The target was a PaaI family thioesterase from Ignisphaera.

Target sequence: MSFTLSTLPPSLTEVFKIRGVKINESRSCTTLTIEFSPEMLDDYGYIHGSIISTLNIIGAESAARFNIRDGEVLIVVNANLNFIKQPEVFDDLEVESCIVTRTDRLILVSTVIRCGESDIGRGSVLFVIEKIE

Starting nanobody sequence: QVQLVESGGGLVQAGGSLRLSCTASGYTDDIKITAWYRQAPGKERELVAAIIKSDRIFYADSVKGRFTISRDNTKNTVSLQMDSLKPEDTAVYYCNALQRKPEYGRLSRFWGQGTQVTVSS

Every structure here was predicted, and every verdict on binding was computed from those models rather than measured.

The first step made the changes p.Phe58Leu/p.Arg106Glu in the nanobody (numbered sequentially along the chain), and predicted affinity fell. In the starting design, which served as the reference, Phe58 in CDR2 lay against target Pro38, while Arg106 in CDR3 only grazed target Tyr46. The variant could not be placed reliably. A smaller side chain at 58 or a new negative charge facing an acidic site may have been responsible, and neither change was kept.

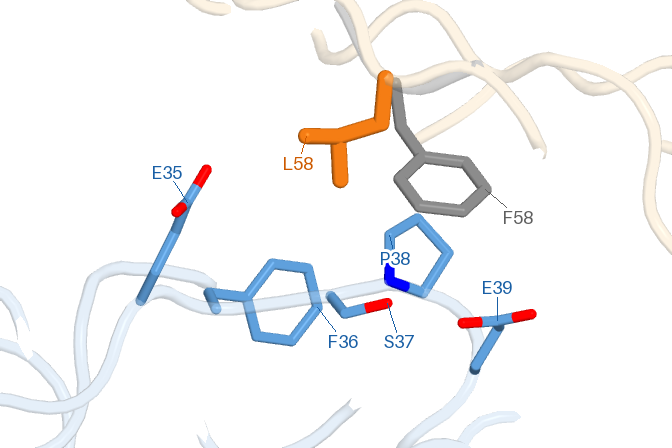
The change p.Phe58Leu is overlaid on the reference pose, with the old side chain gray, the new one orange and target residues Glu35 to Glu39 blue. Only one of the repeated predictions is pictured each time, with dashes for its possible hydrogen bonds; the text goes by what most predictions agree on, which may be fewer bonds.

With p.Leu107Gln/p.Arg109Asn, predicted affinity decreased sharply. Both positions lay in CDR3, where Leu107 had rested on target Tyr46 and Arg109 had lain along target Asp43, hydrogen bonding to the backbone of Asp42 and Asp43. No dependable complex emerged. Asparagine can donate hydrogen bonds too, but it was perhaps too short to reach that loop.

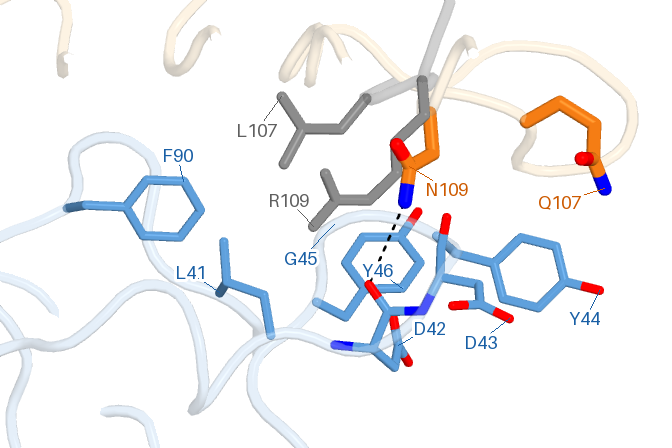
The changes p.Leu107Gln/p.Arg109Asn appear with target Leu41 to Tyr46 and Phe90.

The pair p.Ala50Val/p.Leu98Tyr was predicted to bind far worse. Ala50 in CDR2 had just brushed target Pro38, and Leu98 in CDR3 had fitted against target Gly45 and Phe90. Both replacements added bulk, which may have disturbed a close fit, although the model was too uncertain to show how.

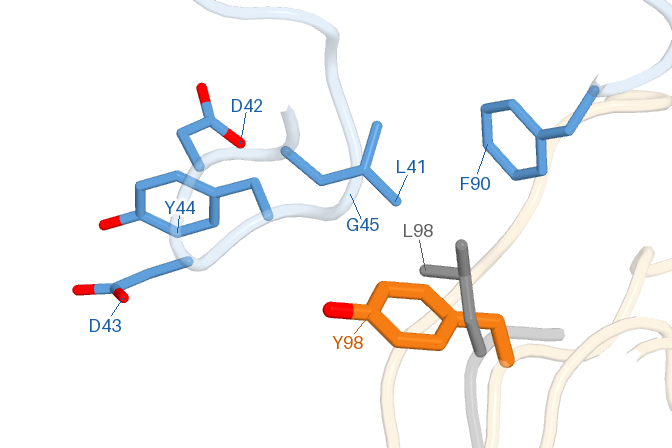
Overlaid on the reference pose, p.Leu98Tyr is shown with target Leu41 to Gly45 and Phe90.

Next came p.Phe58Leu/p.Arg109Asp, and predicted affinity fell steeply. The changes removed the ring that met target Pro38 and the arginine that bonded to the backbone of target Asp42 and Asp43, and left no credible binding arrangement. Aspartate is short, normally donates no side-chain hydrogen bond and would probably be repelled by that acidic loop. The starting design remained the reference.

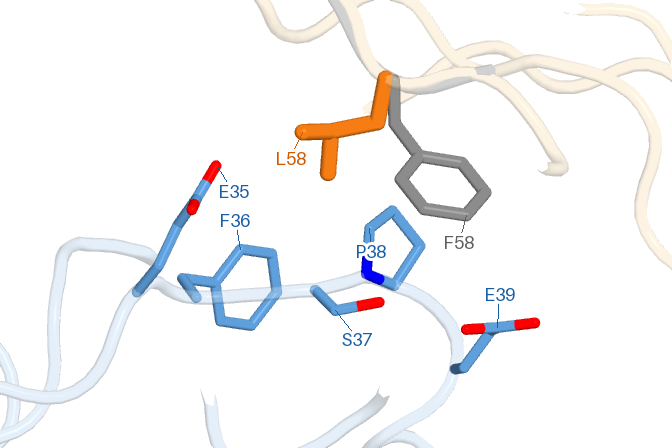
Target Glu35 to Glu39 accompany p.Phe58Leu, superimposed on the reference pose.

After p.Ile52Leu/p.Arg109Tyr, predicted affinity rose. Leu52 in CDR2 preserved the contact with target Phe36 and also reached Phe90, suggesting that its shape suited this aromatic patch. Tyr109 still lay against target Asp43 and bonded to the backbone of Asp42, though no longer to that of Asp43, so a positive charge was evidently dispensable there. Elsewhere, binder Leu47 met target Glu39, binder Ala50 settled onto Pro38, and binder Ser54 gained a hydrogen bond to the Phe90 backbone. Neither change could be credited alone, and both entered the new reference.

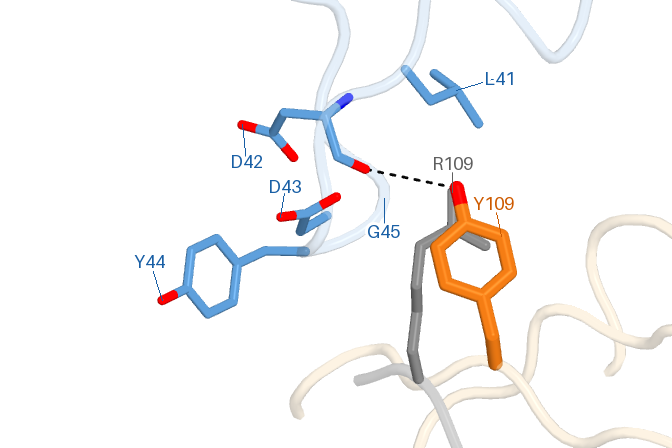
The change p.Arg109Tyr is drawn beside target Leu41 to Gly45.

The step p.Phe58Tyr/p.Tyr59Gln left predicted affinity about level. Tyr58 retained the ring's contacts with target Ser37 and Pro38 and added a hydrogen bond to Glu39. Its CDR2 neighbour at 59 gave up a faint contact with target Lys17, and binder Ala50 lost its packing against Pro38. The gains and losses may have cancelled, and the reference stood.

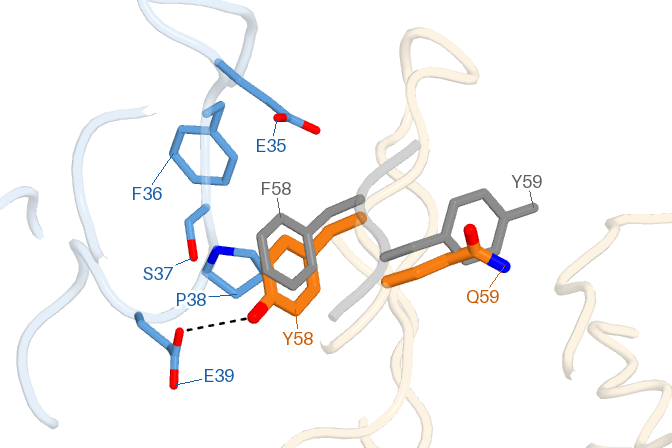
The changes p.Phe58Tyr/p.Tyr59Gln are shown with target Glu35 to Glu39.

Introducing p.Ser54Ile/p.Leu107Arg brought a large decrease in predicted affinity. In the reference, Ser54 in CDR2 bonded to the backbone of target Phe90, and Leu107 sat against target Gly45. Isoleucine had no hydroxyl for that bond, and both new side chains needed more room. Without a trustworthy model of the complex, the cause stayed unresolved.

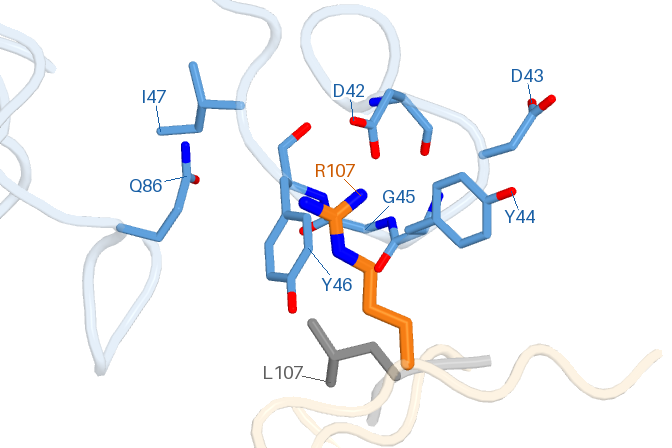
Placed on the reference pose, p.Leu107Arg appears with target Asp42 to Ile47 and Gln86.

The variant p.Ile33Val/p.Leu98Phe was predicted to bind much worse. Ile33 in CDR1 had touched target Phe36 and Phe90, while Leu98 had spanned target Gly45 and Phe90. Although both replacements were hydrophobic, the variant found no convincing position on the target. Shape therefore seemed to matter around Phe90, and an aromatic residue at 98 had again accompanied a large loss.

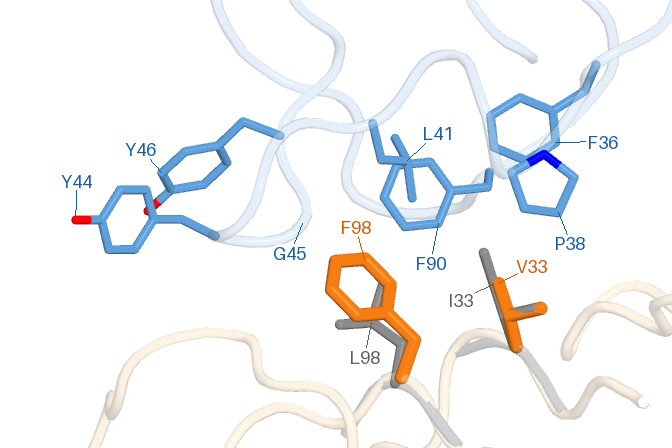
The changes p.Ile33Val/p.Leu98Phe are overlaid on the reference pose near target Phe36, Gly45 and Phe90.

With p.Ile33Phe/p.Arg56His, predicted affinity was essentially unchanged. Phe33 kept contact with target Phe90 but exchanged Phe36 for Pro38 and Leu41. In CDR2, Arg56 had formed salt bridges with target Asp91 and Asp92 while lying near the like charge of Arg19; His56 offered only a hydrogen bond to Asp92. New packing and reduced repulsion may have offset the lost bridges. The pair was not carried forward.

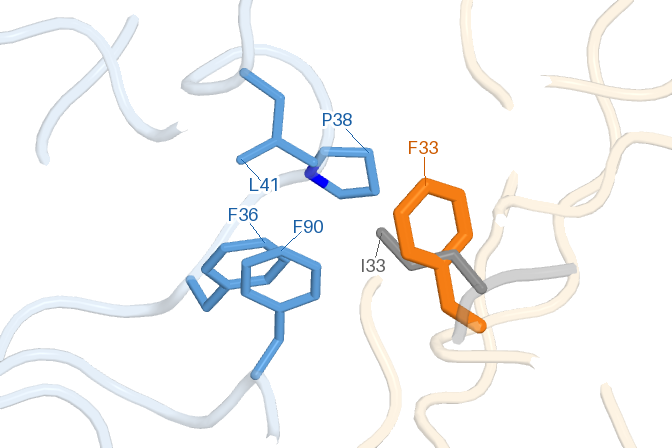
Target Phe36, Pro38, Leu41 and Phe90 are drawn around p.Ile33Phe.

The following step, p.Leu52Phe/p.Arg56Val, made predicted affinity fall heavily. Leu52 had nestled against target Phe36 and Phe90, where a rigid ring might have fitted poorly. Valine, meanwhile, could not replace the salt bridges from Arg56 to target Asp91 and Asp92. Both explanations were inferences, since the variant's placement was uncertain.

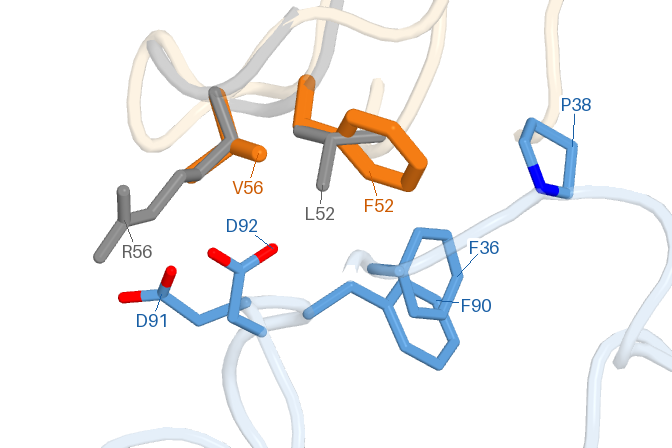
Superimposed on the reference pose, p.Leu52Phe/p.Arg56Val is shown with target Phe36, Pro38 and Phe90 to Asp92.

The combination p.Ile33Leu/p.Phe58Leu was predicted to bind about as well as the reference. Leu33 held on to target Phe36 and Phe90 and added Pro38, while Leu58 moved from target Ser37 and Pro38 to Glu35 and Phe36. Binder Leu107 picked up target Tyr46, but binder Ser54 lost its bond to Phe90 and Arg56 its packing against Asp92. Although not adopted, the pair showed that position 58 needed no ring in this setting.

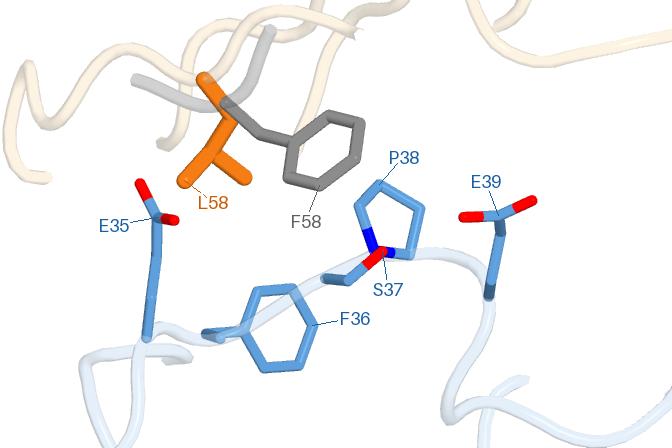
The change p.Phe58Leu appears alongside target Glu35 to Glu39.

For p.Ile33Glu/p.Tyr109Glu, predicted affinity decreased greatly. One carboxylate replaced the hydrophobic partner of target Phe36 and Phe90, and the other replaced the tyrosine at target Asp42 and Asp43. No reliable complex was obtained. Burying a charge against aromatic rings is costly, as is bringing acids together, so either change could plausibly have done harm.

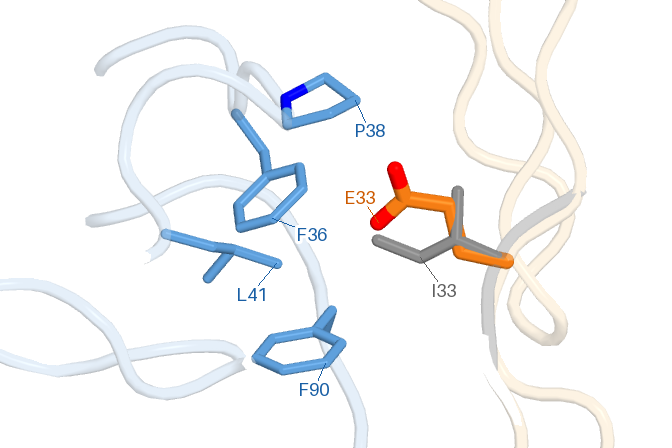
Laid onto the reference pose, p.Ile33Glu is drawn with target Phe36, Pro38, Leu41 and Phe90.

When p.Leu52Lys/p.Arg56Lys was tried, predicted affinity fell a long way, and the binding geometry became doubtful. Lys52 put a charge where leucine had covered target Phe36 and Phe90. Lys56 conserved the charge facing target Asp91 and Asp92 but lacked arginine's broad hydrogen-bonding group. Extra positive charge was apparently no substitute for local fit, even at an acidic site.

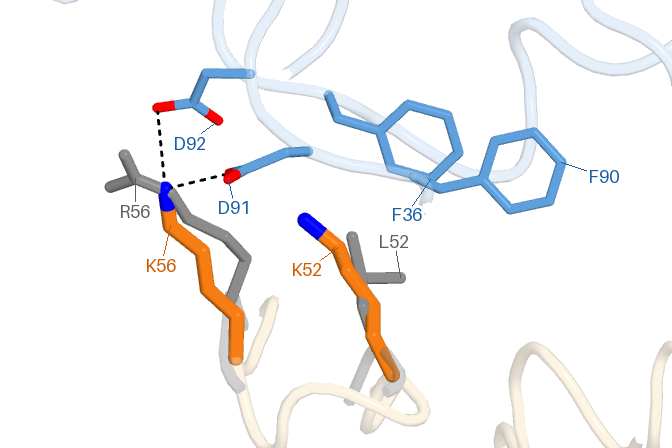
The changes p.Leu52Lys/p.Arg56Lys are shown beside target Phe36 and Phe90 to Asp92.

The design carrying p.Ile33Arg/p.Tyr59Trp was predicted to bind far worse and could not be positioned with confidence. Tyr59 had made only glancing contact with target Lys17, whereas Ile33 had lain directly on target Phe36 and Phe90. A charge on that patch was the likelier problem, in keeping with the glutamate variant, though the bulky tryptophan could not be excluded.

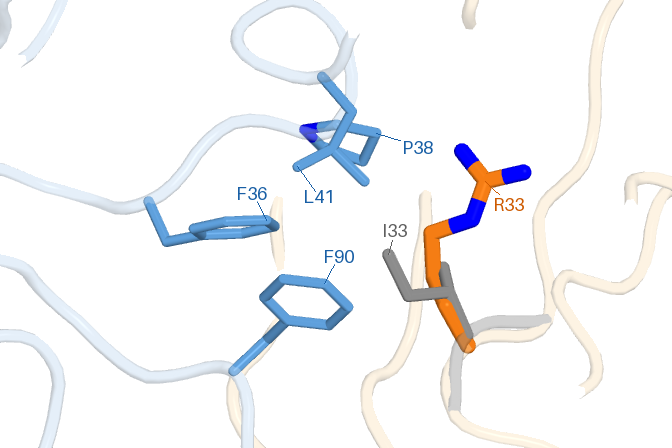
Target Phe36, Pro38, Leu41 and Phe90 frame p.Ile33Arg, overlaid on the reference pose.

The changes p.Leu52Met/p.Ser54Met produced a steep decrease in predicted affinity. A flexible chain replaced the branched leucine on target Phe36 and Phe90, and a much longer residue replaced the serine bonded to the Phe90 backbone. Looser packing or crowding might have followed, but the prediction gave no firm structure in which to check.

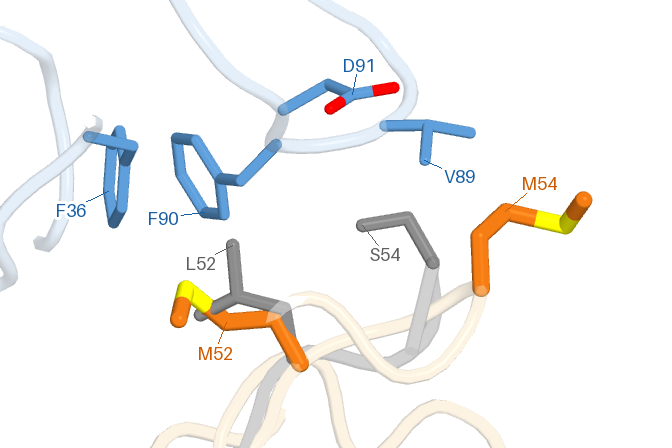
On the reference pose, p.Leu52Met/p.Ser54Met is displayed with target Phe36 and Val89 to Asp91.

With p.Phe58Ile/p.Leu107Asn, predicted affinity increased. Ile58 leaned on target Phe36 in place of Ser37 and Pro38. Where Leu107 had simply touched target Gly45, Asn107 hydrogen bonded to its backbone and lay against Tyr46. A short amide is a natural partner for an exposed peptide group, although the gain could have come from either change. Binder Arg56 lost its packing against target Asp92. This variant became the reference.

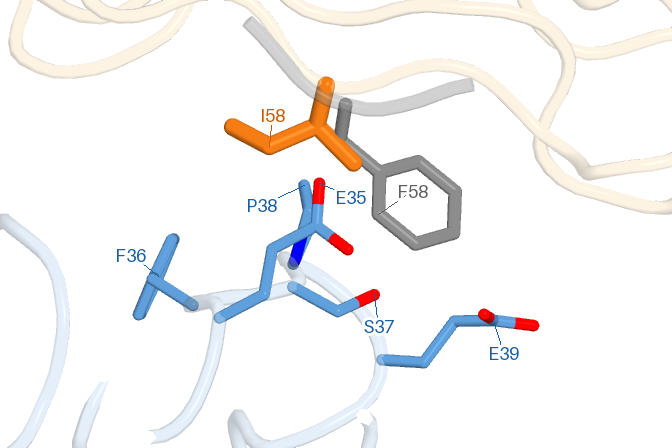
The change p.Phe58Ile is drawn with target Glu35 to Glu39.

Following p.Tyr59Leu/p.Leu98Tyr, predicted affinity fell sharply. Leu59 lost the marginal contact with target Lys17, while Tyr98 met target Gly45 and Phe90 just as leucine had. Binder Ile58, Arg100 and Arg106 even gained contacts with target Glu35, Tyr46 and Tyr44, respectively. However, the bond from binder Asn107 to the Gly45 backbone disappeared, perhaps because the larger ring displaced CDR3. The contacts did not fully explain so large a loss, and the pair was discarded.

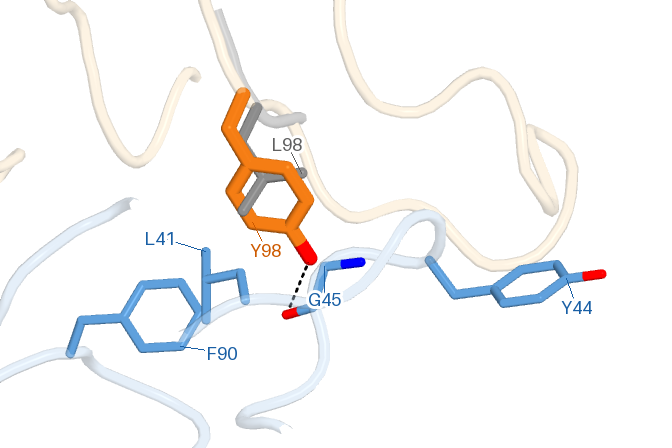
The change p.Leu98Tyr appears among target Leu41, Tyr44, Gly45 and Phe90.

The variant p.Ser54Val/p.Asp55Gly was predicted to bind better. In this reference Ser54 only skimmed target Val89 and Phe90, whereas Val54 rested against Asp91, and binder Arg56 regained its packing against Asp92. Position 55 made no lasting contact before or after. Glycine may have helped indirectly, by easing the CDR2 turn or removing a negative charge near an acidic loop. Both changes were kept.

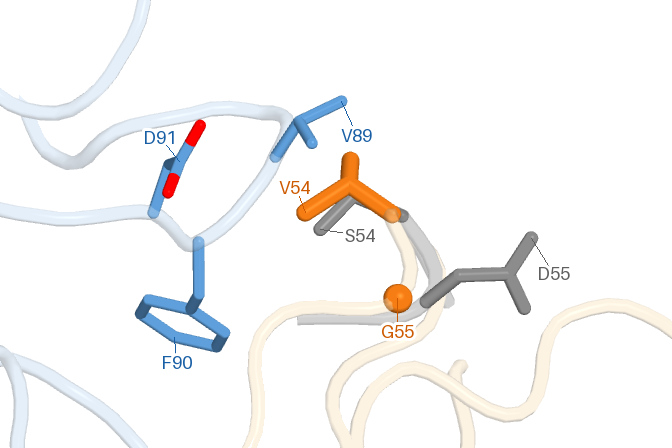
The changes p.Ser54Val/p.Asp55Gly are shown with target Val89, Phe90 and Asp91.

The best design thus carried p.Ile52Leu/p.Ser54Val/p.Asp55Gly/p.Phe58Ile/p.Leu107Asn/p.Arg109Tyr. It was predicted to bind far better than the starting nanobody, and its interface was modelled with moderate confidence.

Final sequence: QVQLVESGGGLVQAGGSLRLSCTASGYTDDIKITAWYRQAPGKERELVAAILKVGRIIYADSVKGRFTISRDNTKNTVSLQMDSLKPEDTAVYYCNALQRKPEYGRNSYFWGQGTQVTVSS

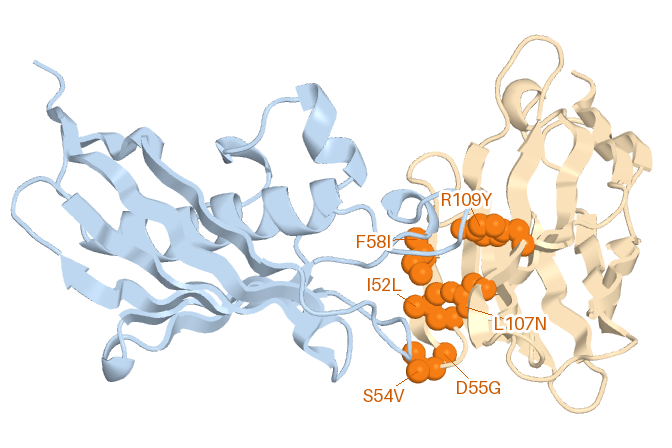
The whole final complex is shown with the target pale blue, the binder pale orange and side chains that differ from the start as orange spheres.

Because changes always came in pairs, the preferences of single positions remained inferences. Taken together, the predictions favored a hydrophobic centre, with binder Ile33, Leu52, Ile58 and Leu98 covering the patch formed by target Phe36 and Phe90, supported by binder Leu47 and Ala50 at target Pro38. Positions 33 and 58 accepted both aliphatic and aromatic residues, whereas 52 and 98 fared best with leucine.

Around that centre, the predictions favored side chains able to hydrogen bond to the target backbone, as Asn107 did at Gly45 and Tyr109 at Asp42, along with compact residues at 54 and 55. Charges were paired locally: binder Arg56 with target Asp91 and Asp92, binder Arg100 with Glu88, and binder Asp61 with Lys17. The choices to avoid, on this evidence, were charged residues at 33 or 52, aromatic rings at 98, side chains larger than valine at 54, and short or acidic residues at 109.